A tryptophan on one of the target's helices offers a broad aromatic face to anything that binds there. The target is an Lrp/AsnC family transcriptional regulator, or possibly one domain of it, from an unclassified Candidatus Bathyarchaeota archaeon. The binder is a nanobody.

Target sequence: MKVSVYILIQTKIGEAWNVAKKVIEMKGVKMAHAVTGIYDVIAYAELDTLEEIKNLITELHTLKGVEKTHTAVSF

Starting nanobody: QVQLQESGGGLVQAGGSLTLSCAVSGLTFSDYIMGWFRQAPGKEREFVAAITWSGARTYYTDSVKGRFTISRDNAKNTVFLQMNSLKPEDTAVYYCAAALAAYFEADFSEEQFDYWGQGTQVTVSS

A model of the two together, with the target as the first chain:
């Protein structure tokens, strides 16, 4: 049974499109949109375990241009 | 002007192989996820396969998994569909399509694909 998560990402100026393009290629990611507002990228992922979610968040912070992430685990 | 041009279709016997190509111009190819769809006579167009902008992830409808391989060459602005072990049920017009990578959802709905080719006919005889 998959665990669902929404990830709200703030990026450096001008990096939102490149971050979204990289995020859509990450394991479990089903949606990644460059957006406007307080956040710059919104992503949705389905993964098998909370450990895989932790790995995804860790990988996100290695991406050039990612500054902050907020994660909402869906029930 | 954006153009997607499929080629490589034709008549092939069941069990045979065919490679489709789609040449893309008028857009920044590395910004797009590419997909193949097909439409059999009297049926709605259906998703077949997709590949992310770098080629790192691929997706397939269940009926073609293990038989079809999508690939892309970003230096040539071309996406390919290698079709092996073809069945009469694969007979359709095949369309290539392009969707922006920065706004993509992996549900493969047609509405995400902004640009479409004219289609190439694949006919598999028994």
């Amino acid at each position: 049974m998959k665990v669902s998560v929404y990830i709200l990402i703030q990026t450096k100026i001008g990096e939102a499109w490149n971050v979204a393009k990289k995020v859509i290629e990450m394991k479990g990611v089903k949606m990644a949109h460059a957006v406007t507002g307080i956040y710059d990228v919104i992503a949705y992922a389905e993964l098998d375990t909370l450990e895989e979610i932790k790995n995804l968040i860790t990988e996100l912070h290695t991406l050039k241009g990612v500054e902050k992430t907020h994660t909402a685990v869906s029930f | 002007q954006v153009q997607l041009q499929e080629s490589g279709g034709g008549l092939v016997q069941a069990g045979g192989s065919l490679t489709l190509s789609c040449a893309v111009s008028g857009l920044t190819f590395s910004d797009y996820i590419m997909g193949w769809f097909r439409q059999a006579p009297g049926k709605e167009r259906e998703f077949v396969a997709a590949i992310t902008w770098s080629g790192a992830r691929t997706y397939y409808t269940d009926s073609v998994k293990g038989r079809f391989t999508i690939s892309r060459d970003n230096a040539k602005n071309t996406v390919f569909l290698q079709m092996n072990s073809l069945k009469p049920e694969d007979t359709a017009v095949y369309y290539c399509a392009a969707a922006l990578a920065a706004y993509f959802e992996a549900d493969f709905s047609e509405e995400q694909f902004d640009y479409w080719g004219q289609g190439t006919q694949v006919t598999v005889s028994s």

Residues are numbered sequentially along each chain, not by an antibody scheme. The tryptophan is the target's Trp17, and the site continues through helical Lys21, Ile24 and Glu25 to a strand running from Lys30 to Ala34. Every structure and every effect on binding described here is computed, not measured. Each mutation is made in the nanobody and judged against the best design so far, initially the starting sequence.

Problem: Phe104 in CDR3 rests against the target's Ile24 and shares a backbone hydrogen bond with Ala32. What does F104H do?

Solution: It is predicted to be very harmful. The model cannot place this nanobody with confidence. Histidine is smaller and more polar, so it probably suits the oily surface of Ile24 poorly.

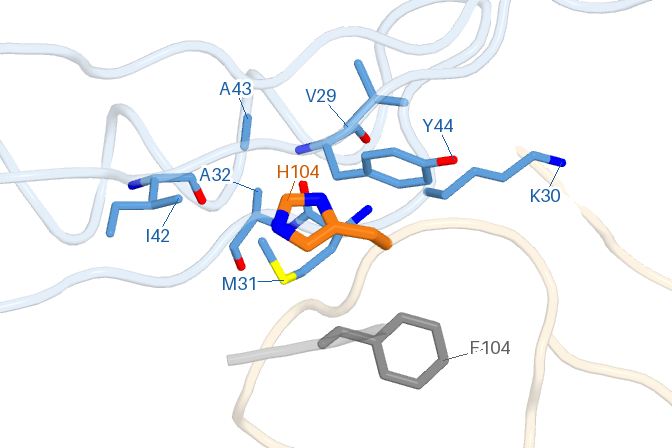
F104H laid onto the earlier design's pose near target Val29 to Ala32 and Ile42 to Tyr44, with the old side chain gray, the new one orange and target residues blue. Each close-up shows one of several predicted models, with close polar atoms joined by dashes; only those that persist from model to model count as bonds in the text.

Problem: Trp53 in CDR2 lies against the target's Lys21 and Glu25 and hydrogen-bonds to the Lys21 backbone. Can W53I do the same job?

Solution: The swap is predicted to be severely harmful, and no reliable complex emerges. Isoleucine is hydrophobic, but it lacks the flat ring and its NH donor, and both may matter.

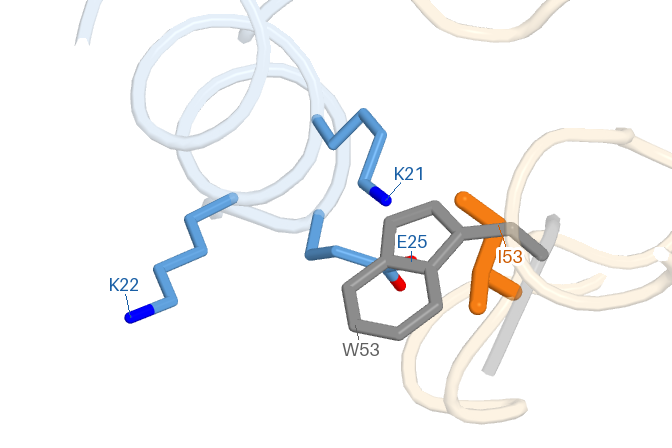
W53I beside target Lys21, Lys22 and Glu25.

Problem: Ala106 in CDR3 touches the target's Lys30, and their backbones share a hydrogen bond. What follows from A106L?

Solution: This mutation is predicted to be helpful, and it is carried forward. Leucine keeps the Lys30 contacts and also reaches Ile24, probably covering hydrophobic surface that alanine leaves open. Meanwhile the nanobody's Arg57 exchanges its hydrogen bonds to the backbone of target Ile24, Met26 and Val29 for bonding to that of Glu25.

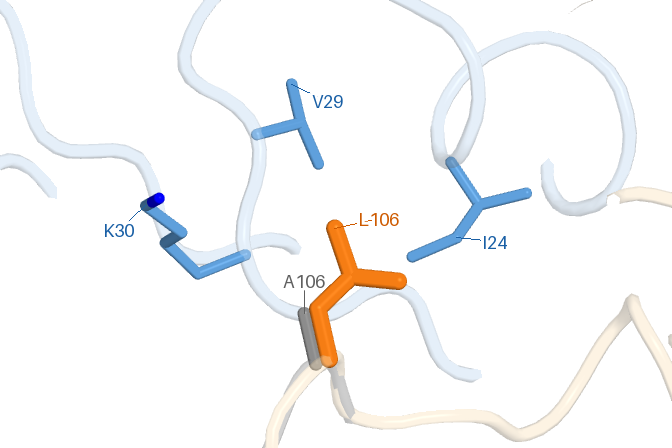
A106L with target Ile24, Val29 and Lys30.

Problem: Leu100 in CDR3 leans on the target's Trp17. How does L100K fare?

Solution: The prediction is that it is very harmful, with no trustworthy binding arrangement. Lysine can sometimes pair with an aromatic ring, but this spot seems to prefer an uncharged, hydrophobic partner.

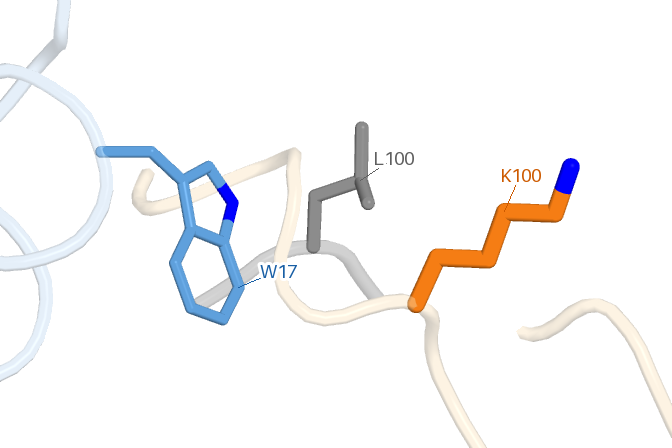
L100K next to target Trp17.

Problem: Asp31 in CDR1 forms a salt bridge with the target's Lys21. What happens with D31L?

Solution: A strongly harmful effect is predicted. Leu31 touches Trp17, and the nanobody's Tyr103 shifts from target His33 toward Trp17 and Ala34. These contacts apparently cannot make up for the lost charge pair.

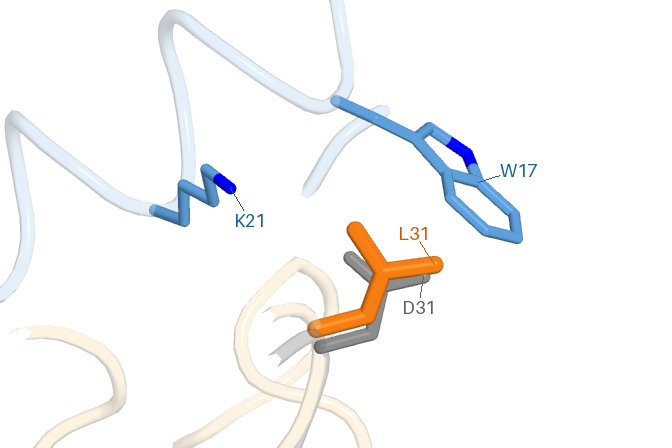
D31L with target Trp17 and Lys21.

Problem: In the best design so far, Tyr103 in CDR3 sits against the target's His33. Does Y103V change anything?

Solution: It is predicted to be harmless but brings no gain, so tyrosine stays. Valine still touches His33, which suggests that a modest nonpolar contact is enough here.

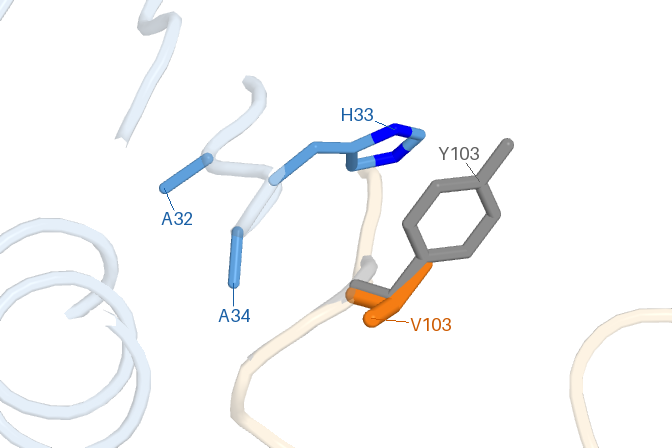
Y103V beside target Ala32, His33 and Ala34.

Problem: Ala101 in CDR3 only grazes the target's Ala20, Lys21, Ile24 and Ala32. What comes of A101M?

Solution: Methionine is predicted to be very harmful, leaving the nanobody's placement uncertain. Light contact with neighbors on several sides may indicate a tight space, with no room for a long side chain.

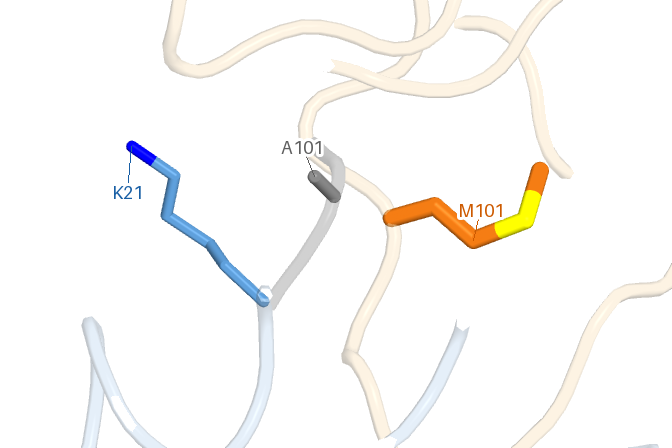
A101M laid onto the earlier design's pose, near target Lys21.

Problem: Glu105 in CDR3 lies against the target's Met31. What is the effect of E105Y?

Solution: This design suffers badly, as tyrosine is predicted to be very harmful. The ring touches both Lys30 and Met31, so the contacts do not explain the loss. The added bulk or the missing negative charge could be responsible.

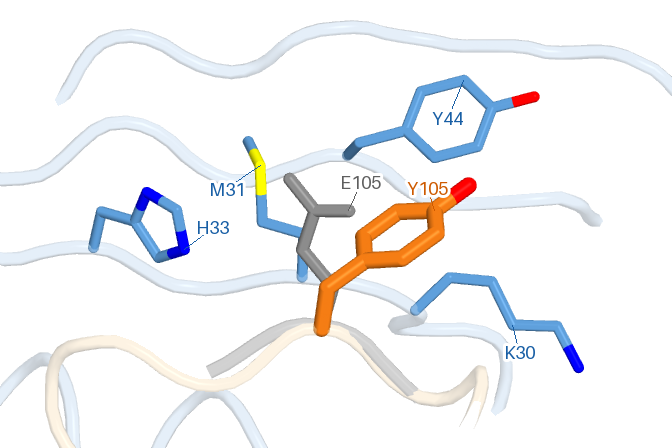
E105Y among target Lys30, Met31, His33 and Tyr44.

Problem: Thr52 in CDR2 nestles against the target's Glu25 and hydrogen-bonds to it. How does T52K work out?

Solution: It is predicted to be severely harmful, and the model finds no convincing complex. Although lysine complements the charge of glutamate, it is probably too long to replace a short hydroxyl side chain at such close range.

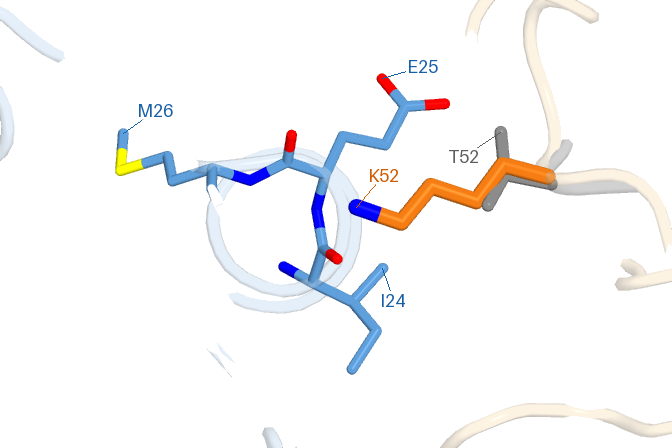
T52K laid onto the earlier design's pose, by target Ile24, Glu25 and Met26.

Problem: The nanobody's Asp31 still pairs with the target's Lys21. What does D31E do?

Solution: Glutamate is predicted to be harmless, with no real advantage, and aspartate is retained. Glu31 preserves the salt bridge, lies along Lys21 and hydrogen-bonds to Trp17. Taken with D31L, this suggests that charge matters more here than length.

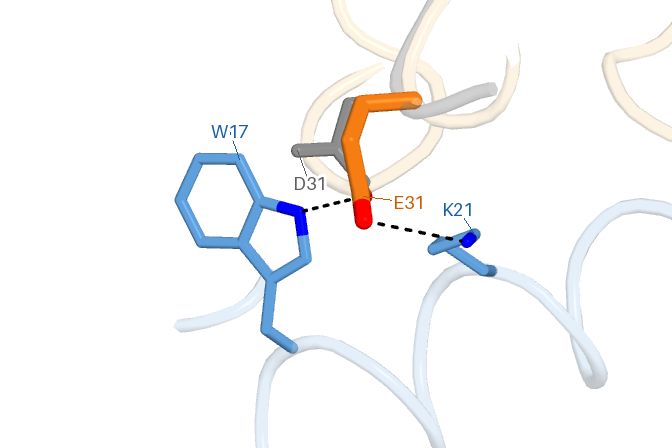
D31E with target Trp17 and Lys21.

Problem: Ser54 in CDR2 hydrogen-bonds to the target's Glu25 through both its side chain and its backbone. What results from S54A?

Solution: The change is predicted to be very harmful, and no dependable placement remains. Alanine differs only in lacking the hydroxyl, so that group's bond to Glu25 is probably important.

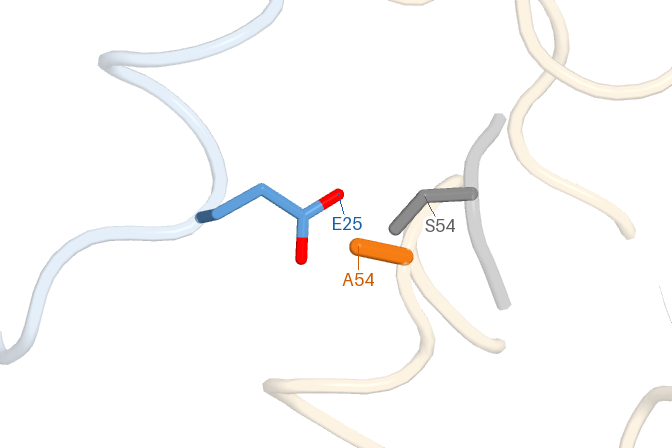
S54A next to target Glu25.

Problem: Arg57 in CDR2 rests on the target's Glu25 and hydrogen-bonds to its backbone. Where does R57N lead?

Solution: Asparagine is predicted to be helpful, and it joins Leu106 in the best design so far. It keeps the hydrogen bond while giving up the close packing, so the contacts alone do not explain the gain. Removing a long, positive side chain may help, since Arg57 sits near the target's positive Lys30 in the starting model.

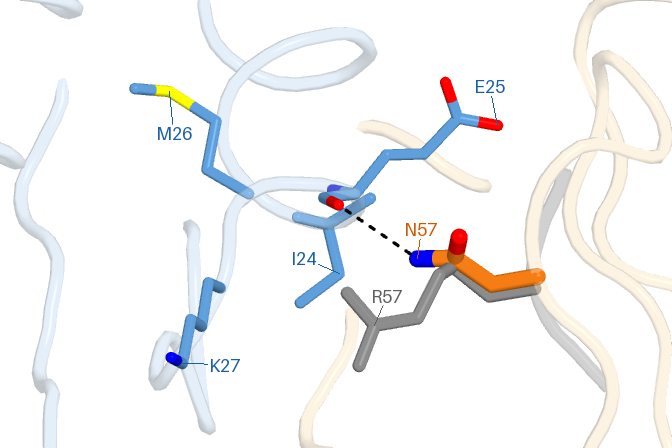
R57N beside target Ile24, Glu25, Met26 and Lys27.

Problem: Ala56 in CDR2 just brushes the target's Glu25. How does A56D compare?

Solution: It is predicted to be harmful. Aspartate brings a negative charge close to that of Glu25, and repulsion is the likely cause.

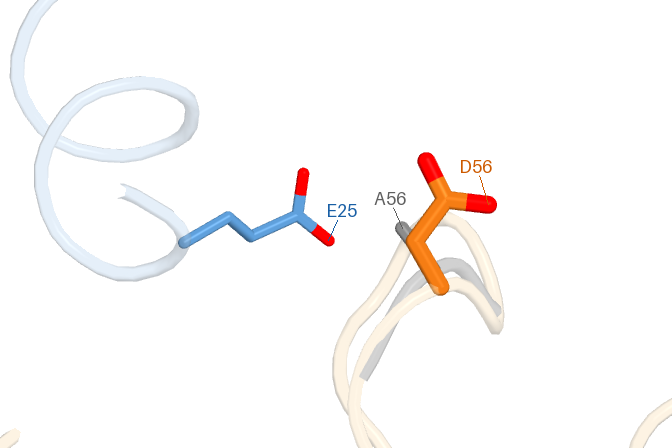
A56D near target Glu25.

Problem: The nanobody's Leu100 remains in contact with the target's Trp17. What about L100D?

Solution: A harmful effect is predicted, though a milder one than for lysine. Aspartate hydrogen-bonds to Trp17 but loses leucine's packing. With either charge doing worse, hydrophobic contact appears to be what this position supplies.

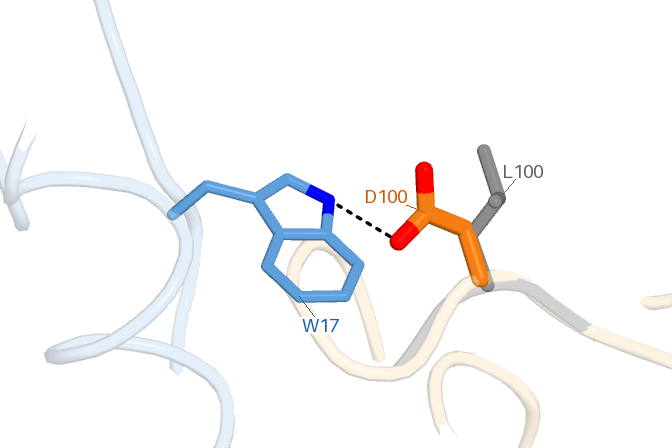
L100D next to target Trp17.

Problem: The nanobody's Trp53 covers the target's Lys21 and Glu25 and bonds to the Lys21 backbone. Can W53R take its place?

Solution: Arginine is predicted to be very harmful, giving no credible complex. It can donate hydrogen bonds, but it would also put positive charge near Lys21. Since isoleucine fares badly too, the broad aromatic ring probably provides a fit that neither can copy.

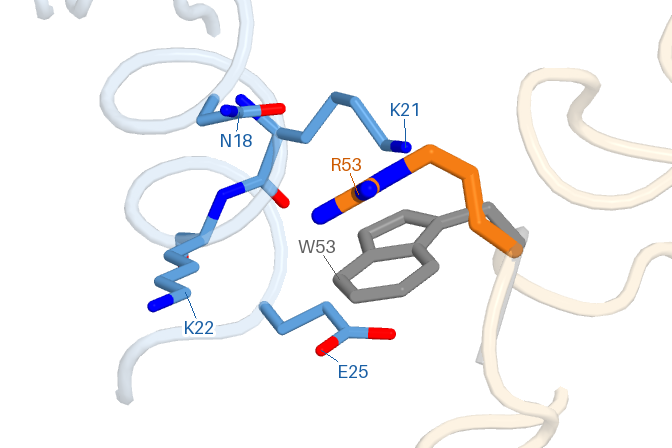
W53R laid onto the earlier design's pose, among target Asn18, Lys21, Lys22 and Glu25.

Problem: In the best design so far, the nanobody's Ser54 hydrogen-bonds to the target's Glu25. What does S54Y bring?

Solution: Tyrosine is predicted to be severely harmful, and the binding arrangement becomes uncertain. Its hydroxyl sits at the far end of a large ring. Together with S54A, this suggests that Glu25 needs a hydroxyl held close to the nanobody's backbone.

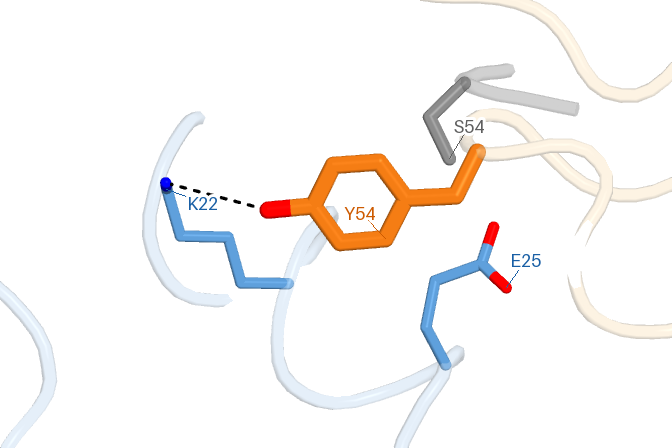
S54Y beside target Lys22 and Glu25.

The best design overall is R57N/A106L. It is predicted to bind better than the starting nanobody, and its modelled interface is moderately confident.

Final nanobody: QVQLQESGGGLVQAGGSLTLSCAVSGLTFSDYIMGWFRQAPGKEREFVAAITWSGANTYYTDSVKGRFTISRDNAKNTVFLQMNSLKPEDTAVYYCAAALAAYFELDFSEEQFDYWGQGTQVTVSS

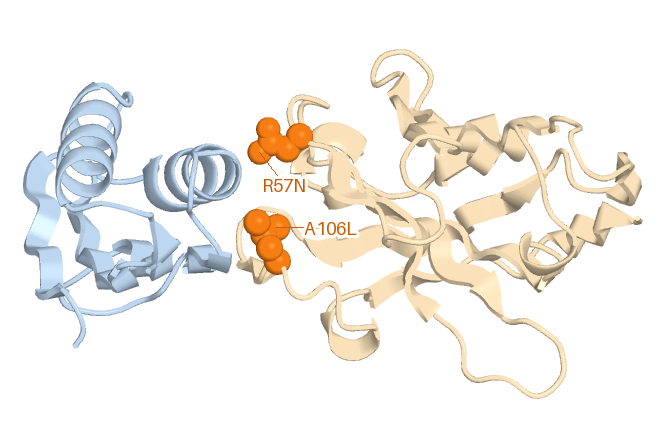
The whole final complex, with the target pale blue, the nanobody pale orange and the side chains changed by R57N/A106L as orange spheres.

Along the target's helix, the predictions favor closely fitted partners. Glu25 is best served by the short hydroxyl side chains of the nanobody's Thr52 and Ser54, with neutral Asn57 bonding to its backbone. Lys21 calls for an acidic residue at nanobody position 31 and the ring of Trp53, while Trp17 prefers hydrophobic Leu100.

Along the target's strand, the favored design uses the backbone of its Ala102, Phe104 and Leu106 to hydrogen-bond with Ala34, Ala32 and Lys30, respectively. Phenylalanine is preferred to histidine at 104, leucine at 106 reaches the target's Ile24, and glutamate is preferred to tyrosine at 105. Position 103 is more forgiving and accepts valine.

The predictions argue against bulk at nanobody positions 52, 54 and 101, charge at 100, and an acidic residue at 56 beside the target's Glu25. They also disfavor giving up the acid at 31, the tryptophan at 53 or the hydroxyl at 54.